# Shaping a nanobody against an RNA 2'-phosphotransferase

A phenylalanine on a helix marks this site on the RNA 2'-phosphotransferase of an unclassified Caudoviricetes virus. The binder is a 117-residue nanobody, numbered sequentially rather than by an antibody scheme. Every structure and every statement about binding here rests on computation, not experiment.

Target sequence: MKLYHATDFDNLGKILAEGLKPSAGVIYLAESYEKALAFLSLRNVDTIVVLELEVDIEKCTESFDHNEKMFCSLFHFDTCRAWTYDKTIEVDDIDFSKARKYDRK

Starting nanobody: QVQLVESGGGLVQSGDSLRLSCTASGRLADFNLVGWYRQAPGKRRELVADIKDEPTINYADSVKGRFTISRDNTKDTVYLQMNSLKPEDTAVYYCNAYSDRRRRAYWGKGTQVTVSS

The predicted pose of the binder on its target:
Amino acid sequence: MKLYHATDFDNLGKILAEGLKPSAGVIYLAESYEKALAFLSLRNVDTIVVLELEVDIEKCTESFDHNEKMFCSLFHFDTCRAWTYDKTIEVDDIDFSKARKYDRK
Amino acid sequence: QVQLVESGGGLVQSGDSLRLSCTASGRLADFNLVGWYRQAPGKRRELVADIKDEPTINYADSVKGRFTISRDNTKDTVYLQMNSLKPEDTAVYYCNAYSDRRRRAYWGKGTQVTVSS
């Protein structure tokens, strides 16, 4: 299943070498580029990169840590579901050609 | 296809300095992120330093204060100045460049740095 992870573009250099490591035990995954971007857009992050990841959904846990109603209302989404994954996603399992960079003003 | 060519590696003694260069066959200014990585035998490749267009620079903790990354887009070259070298700095050093427009990262073939005591 394709899921999406938004992070500070500043982290991409490390991800290129070491893969995507859990932060505080998990990696948060979203339904789309736009929804991943939305989760991070409420932080003070000037430049965001969103990675597309092929994950086994049976190894993920659905997250209810966020206010889904608030995100759907604010960003005009029908749904805004999230999952957690508790292991490193290795460099060879990341297709960096699918990464999208987003600059904020 | 962009090629990255590293140079400046070699055998040095502990406490010595080296300057690595990485020259791009295309315009380095087209890359949002350029960096140096290293891999010692039996270890994972690790980030040493990277530099972005808006000159945000990251260093690995183990090299802070000793290594300096810089980029010269007029020469299509990125540099790593390595001072106060230690035996644990022994590795193959790789250049990498990422372009969001090309949606690609490009790797050099690496240059060996060996630091003897």
């Amino acid at each position: 299943m394709k899921l999406y992870h938004a992070t500070d573009f500043d982290n991409l250099g490390k991800i290129l070498a070491e893969g995507l490591k859990p932060s505080a035990g998990v990696i948060y995954l979203a339904e789309s580029y736009e929804k991943a971007l939305a989760f991070l857009s409420l932080r003070n992050v000037d430049t965001i990169v969103v990675l597309e990841l092929e994950v086994d959904i049976e190894k993920c846990t659905e997250s209810f840590d966020h206010n889904e109603k608030m995100f759907c209302s604010l960003f005009h989404f029908d749904t805004c579901r999230a999952w957690t994954y508790d292991k490193t996603i290795e460099v060879d399992d990341i297709d960096f050609s699918k990464a999208r960079k987003y600059d904020r003003k | 296809q962009v090629q990255l060519v590293e140079s400046g590696g070699g055998l040095v003694q502990s406490g010595d300095s080296l300057r690595l260069s990485c020259t791009a066959s295309g315009r380095l200014a087209d890359f949002n992120l350029v960096g140096w990585y290293r891999q010692a035998p039996g270890k994972r490749r690790e980030l040493v330093a990277d530099i972005k267009d808006e000159p945000t620079i990251n260093y690995a903790d183990s090299v802070k204060g000793r290594f300096t990354i810089s980029r010269d887009n007029t020469k299509d070259t990125v540099y790593l100045q390595m001072n106060s070298l230690k035996p644990e700095d022994t590795a193959v050093y790789y250049c990498n460049a990422y372009s969001d427009r090309r949606r690609r990262a490009y790797w050099g073939k690496g240059t060996q740095v060996t630091v003897s005591s």

Initially, the binder's Asn32, Leu33 and Tyr98 gather around the target's Phe9 and Leu12, while framework residues cover the helix from Gly13 to Ala17. The binder's Arg44, Lys52 and Asp100 form salt bridges with the target's Glu90, Asp10 and Lys101, respectively. Each variant is made from, and compared with, the best design so far, called the working design.

## 1. Glycine in place of Arg104

Arg104, in the binder's CDR3, has no lasting contact with the target. Glycine here is predicted to improve binding greatly, and is carried forward. It only grazes the target's Phe96 and Ser97, but the binder's Tyr98 now reaches target Ala99, and Tyr37 reaches target Leu16. Binder Asp100 trades its salt bridge with Lys101 for a hydrogen bond to that residue's backbone. Removing a long side chain probably lets the loop settle closer.

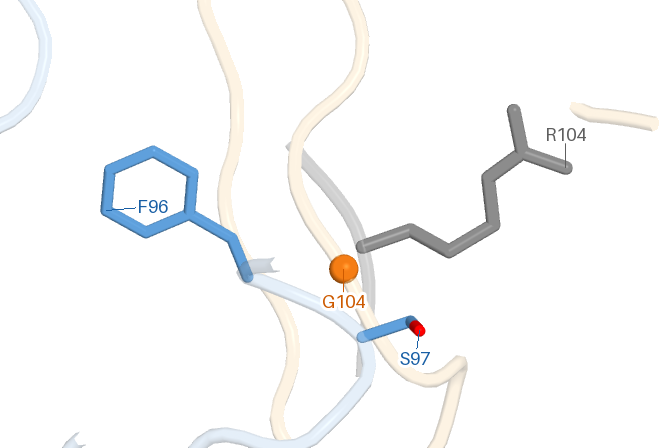
Glycine replaces Arg104 near Phe96 and Ser97, with the old side chain gray, the new residue orange and target residues blue. Only one of the repeated predictions is pictured each time, with dashes for its possible hydrogen bonds; only those that persist from model to model count as bonds in the text.

## 2. Threonine in place of Asp100

Asp100 of CDR3 rests against the target's Lys101 and hydrogen-bonds to its backbone. With threonine, predicted affinity falls below that of the working design. The new residue merely brushes target Ala99 and Lys101, and binder Tyr98 loses Ala99. An acidic side chain seems better suited to this basic stretch.

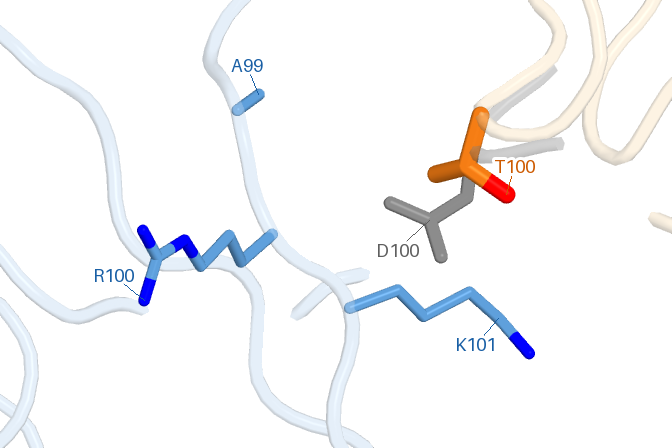
Threonine replaces Asp100 beside the target's Ala99, Arg100 and Lys101.

## 3. Phenylalanine in place of Leu33, leucine in place of Tyr98

Leu33 in CDR1 and Tyr98 in CDR3 both touch the target's Phe9 and Leu12, and Tyr98 also meets Ala99. One would expect this variant to bind much more weakly. Phe33 lies against target Leu12, Gly13 and Leu16, and Leu98 against Leu12 and Phe96. Both have left Phe9, which may explain the loss, though neither swap can be blamed individually.

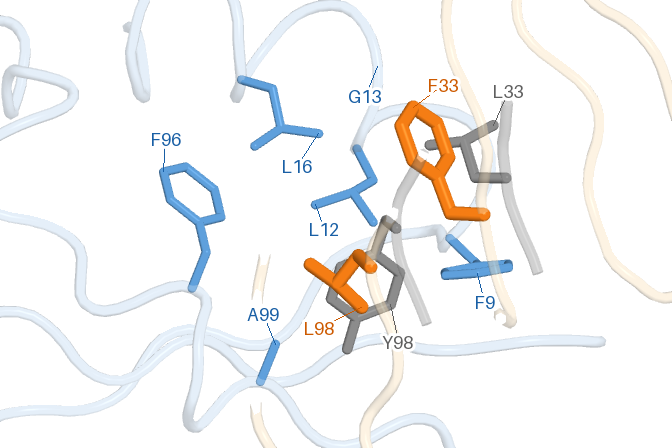
Phe33 and Leu98 replace leucine and tyrosine near the target's Phe9, Leu12, Leu16 and Phe96.

## 4. Valine in place of Leu33

Valine is tried alone where the binder's Leu33 meets target Phe9 and Leu12. The variant shows poorer predicted binding. Val33 hardly reaches either residue, and binder Asp100 loses its hydrogen bond to Lys101. Valine is hydrophobic but apparently too short.

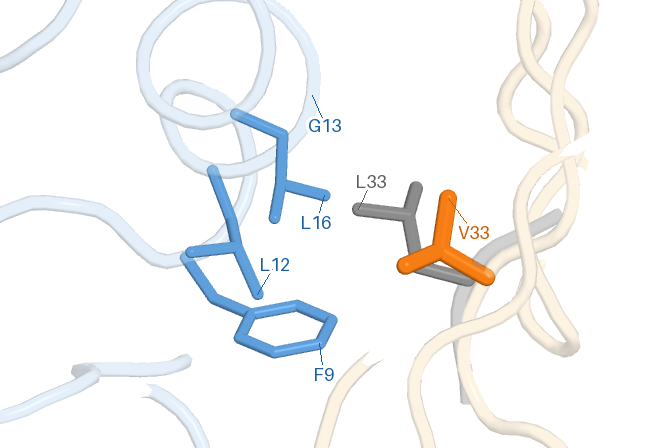
Valine replaces Leu33 opposite the target's Phe9 and Leu12.

## 5. Isoleucine in place of Tyr98

The binder's Tyr98 spans target Phe9, Leu12 and Ala99. Isoleucine is predicted to weaken binding sharply. The complex cannot be modelled reliably, so new contacts are unknown; a compact, branched side chain probably cannot cover the same surface.

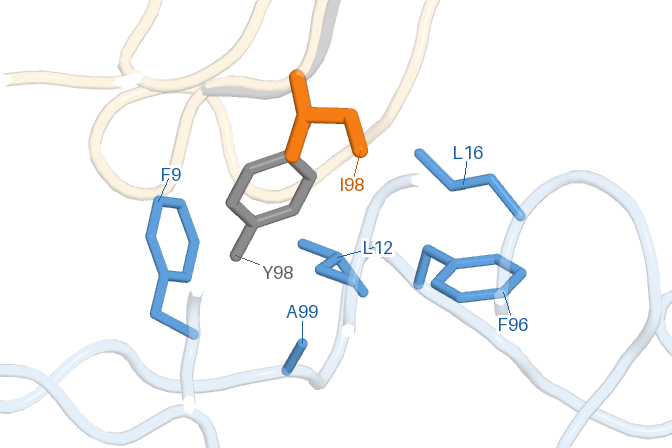
Isoleucine replaces Tyr98 near the target's Phe9, Leu12 and Ala99, with the variant laid onto the earlier pose.

## 6. Histidine in place of Tyr98

Histidine offers a different ring where Tyr98 meets the target's Phe9, Leu12 and Ala99. Computed affinity drops far below that of the working design, again without a dependable pose. Aromaticity alone appears insufficient, as this ring is smaller and more polar.

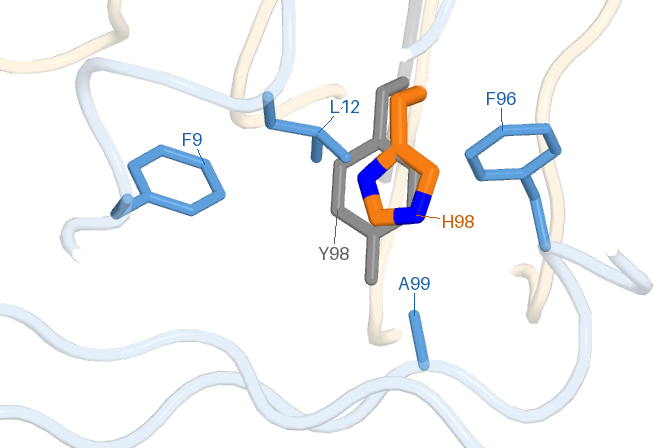
Histidine replaces Tyr98 near the target's Phe9, Leu12, Phe96 and Ala99.

## 7. Tyrosine in place of Asn32, valine in place of Leu33

In CDR1, Asn32 touches the target's Phe9 and Lys101, and Leu33 touches Phe9 and Leu12. The pair of swaps would be expected to bind far less tightly, and the nanobody's placement becomes uncertain. Valine alone costs less, suggesting that the bulky tyrosine adds a penalty, at least alongside valine.

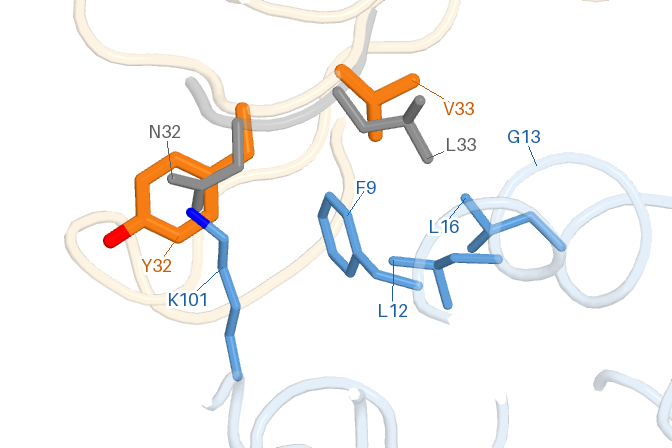
Tyr32 and Val33 replace asparagine and leucine near the target's Phe9, Leu12 and Lys101.

## 8. Glycine in place of Leu33

Glycine removes the side chain that Leu33 sets against the target's Phe9 and Leu12. Modelled binding is much poorer. Gly33 makes no persistent contact and the nanobody shifts position. Together with the milder loss for valine, this suggests that leucine's bulk helps seat the binder.

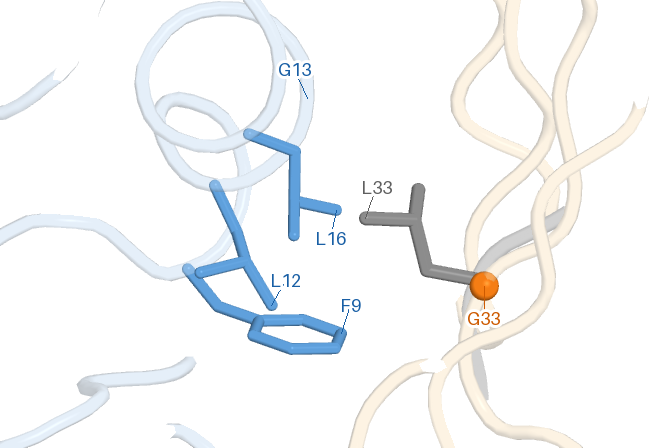
Glycine replaces Leu33 opposite the target's Phe9, Leu12, Gly13 and Leu16.

## 9. Arginine in place of Leu33, glutamine in place of Asp50

Leu33 contacts the target's Phe9 and Leu12, while Asp50 in CDR2 only skims Gly13. Together these swaps are predicted to weaken binding severely, and no trustworthy pose emerges. A charge on the hydrophobic patch is a plausible cause, but the glutamine's share is unknown.

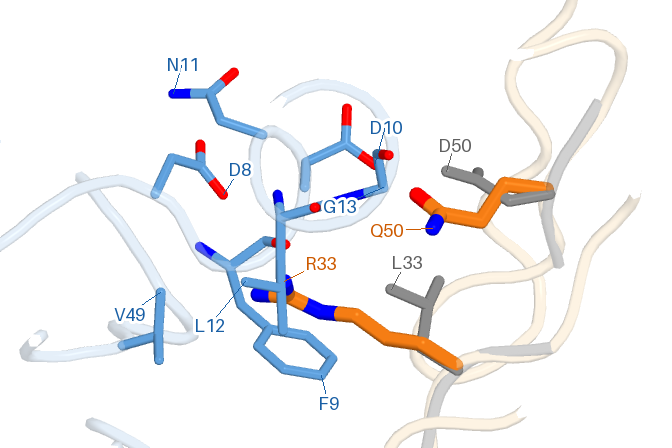
Arg33 and Gln50 replace leucine and aspartate near the target's Phe9, Asp10, Leu12 and Gly13, with the variant laid onto the earlier pose.

## 10. Tyrosine in place of Gly104

The binder's Gly104 lightly touches target Phe96 and Ser97. With tyrosine, predicted affinity is greatly diminished. The ring finds no stable partner, and despite some new contacts elsewhere, binder Tyr37 loses target Leu16 and Asp100 loses its hydrogen bond to Lys101. As with arginine, the loop may lack the room or flexibility that glycine affords.

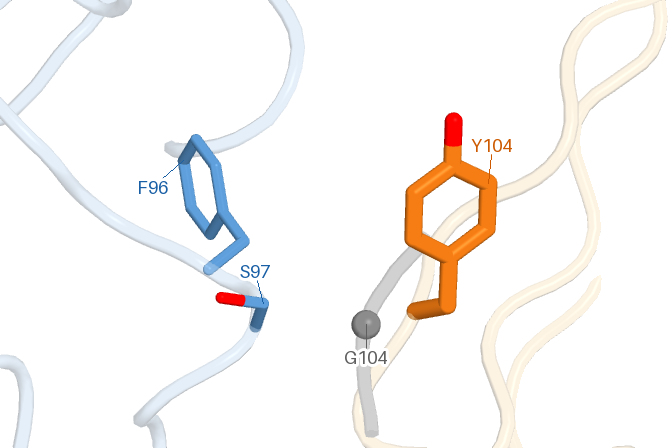
Tyrosine replaces Gly104 near the target's Phe96 and Ser97.

## 11. Tryptophan in place of Tyr98

Tryptophan enlarges the ring that lies against the target's Phe9, Leu12 and Ala99. One would expect this variant to bind more tightly, and it becomes the working design. Trp98 keeps those contacts, reaches target Lys101 and hydrogen-bonds to the backbone of Phe96, although binder Leu33 leaves Phe9. Indole likely suits the site by combining a broad hydrophobic face with a hydrogen-bond donor.

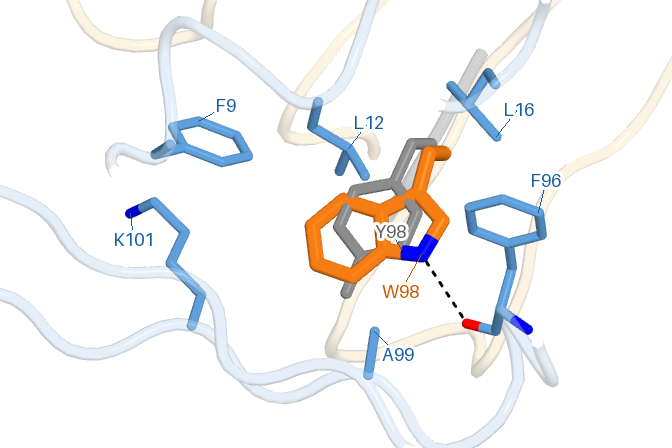
Tryptophan replaces Tyr98 among the target's Phe9, Leu12, Phe96, Ala99 and Lys101.

## 12. Glycine in place of Pro55

Pro55 in CDR2 makes no regular contact with the target. The glycine variant shows essentially unchanged predicted binding and is not retained. Gly55 also stays clear of the target, and binder Leu33 regains Phe9 without evident benefit.

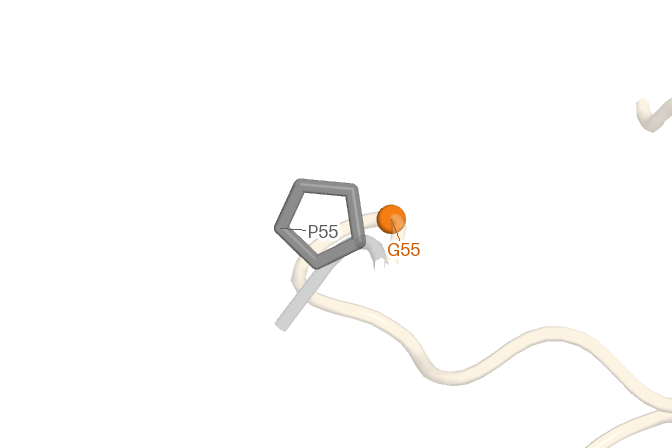
Glycine replaces Pro55, with no target residue close enough to be drawn.

## 13. Methionine in place of Asn32

The binder's Asn32 lies against target Phe9 and Lys101. Methionine is predicted to have little effect on binding, so asparagine stays. Met32 touches the same residues, suggesting that this position tolerates a flexible hydrophobic chain without rewarding it.

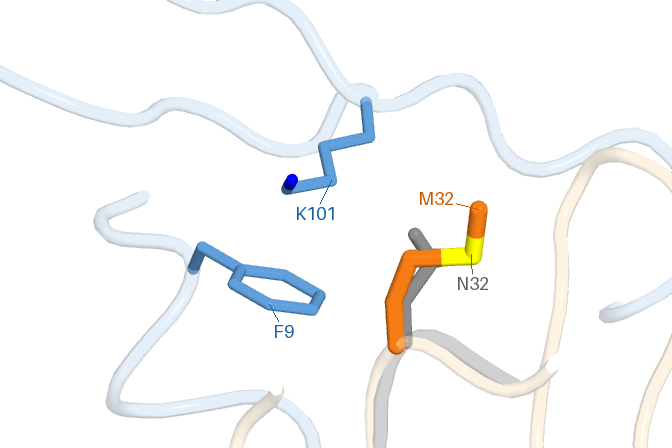
Methionine replaces Asn32 beside the target's Phe9 and Lys101.

## 14. Isoleucine in place of Glu54, glutamate in place of Asp100

Glu54 in CDR2 scarcely touches the target's Thr47, while Asp100 contacts Lys101 and hydrogen-bonds to its backbone. Computed affinity improves, and both swaps enter the working design. Ile54 settles against target Phe9, Asp10 and Thr47. Glu100 keeps the hydrogen bond and extends to target Arg100, while binder Asp53 forms a salt bridge with Lys101. Removing an acid near Asp10 and lengthening one beside basic residues could both help; their contributions cannot be separated.

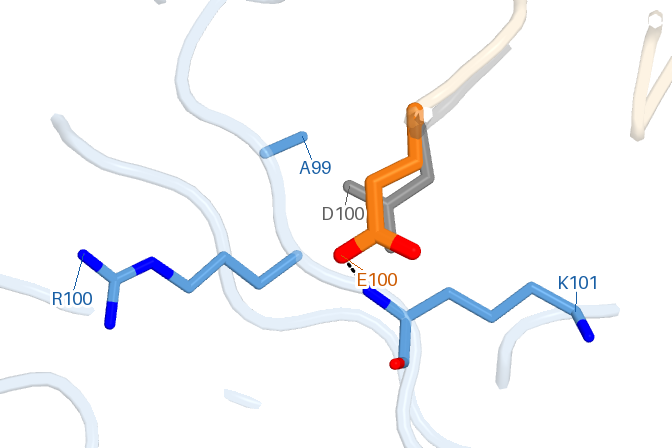
Glutamate replaces Asp100 beside the target's Ala99, Arg100 and Lys101.

## 15. Threonine in place of Ile54

The binder's Ile54 covers target Phe9, Asp10 and Thr47. The threonine variant would be expected to bind about as tightly, and isoleucine remains. Thr54 loses Asp10 but holds Phe9 and Thr47, so either uncharged, branched side chain appears adequate.

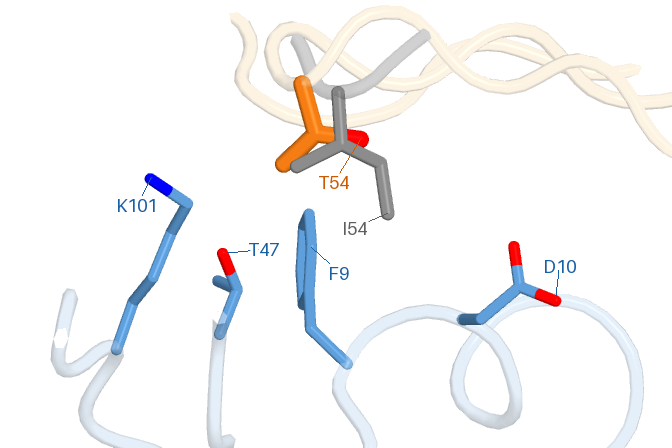
Threonine replaces Ile54 near the target's Phe9, Asp10 and Thr47.

## 16. Phenylalanine in place of Asp53, isoleucine in place of Ala105

Asp53 in CDR2 pairs with the target's Lys101, and Ala105 in CDR3 just brushes Leu16. This variant shows much poorer predicted binding. Ile105 gains contact with target Leu16 and Phe96, but Phe53 finds no partner, and binder Ile54 leaves Phe9 and Asp10. The lost salt bridge, crowding by isoleucine, or both may be responsible.

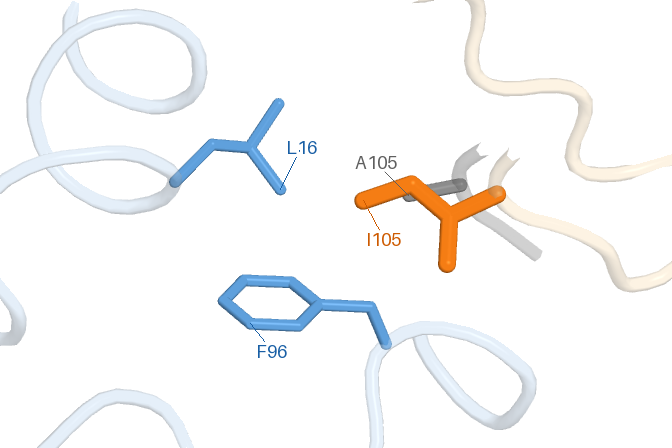
Isoleucine replaces Ala105 beside the target's Leu16 and Phe96.

## What the target wants

The best design is variant 14, carrying Ile54, Trp98, Glu100 and Gly104. Its interface is modelled with confidence, and it is predicted to bind far better than the starting nanobody.

Final sequence: QVQLVESGGGLVQSGDSLRLSCTASGRLADFNLVGWYRQAPGKRRELVADIKDIPTINYADSVKGRFTISRDNTKDTVYLQMNSLKPEDTAVYYCNAWSERRRGAYWGKGTQVTVSS

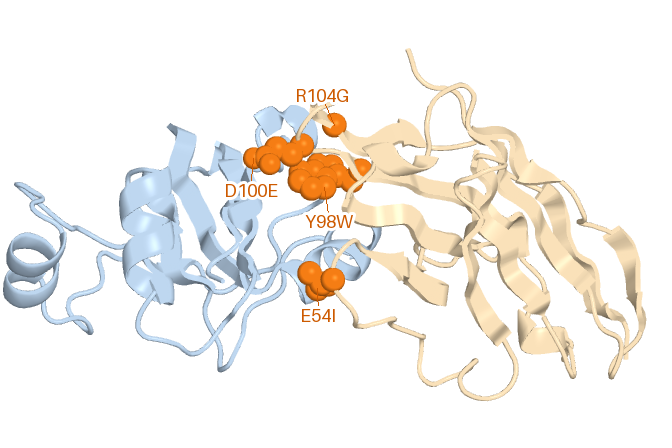
The final complex, with the target pale blue, the binder pale orange and side chains that differ from the start as orange spheres.

The predictions favor a well-filled hydrophobic core around the target's Phe9 and Leu12: a large aromatic at binder position 98, preferably tryptophan, with leucine at 33. They also favor glycine at 104 and an acid at 100, facing the target's Arg100 and Lys101. Position 54 accepts isoleucine or threonine, 32 asparagine or methionine, and 55 proline or glycine.

Around this core, binder Asp53 pairs with target Lys101, Lys52 and Asn58 hold Asp10, Arg44 pairs with Glu90, and Tyr37, Leu47 and Trp107 cover the helix. None of these is varied alone, so their individual importance remains untested.

The predictions disfavor smaller side chains at 33 or 98, threonine at 100 and bulk at 104. Arginine or phenylalanine at 33, tyrosine at 32, glutamine at 50, phenylalanine at 53 and isoleucine at 105 also warrant caution, although each fares poorly only as part of a pair.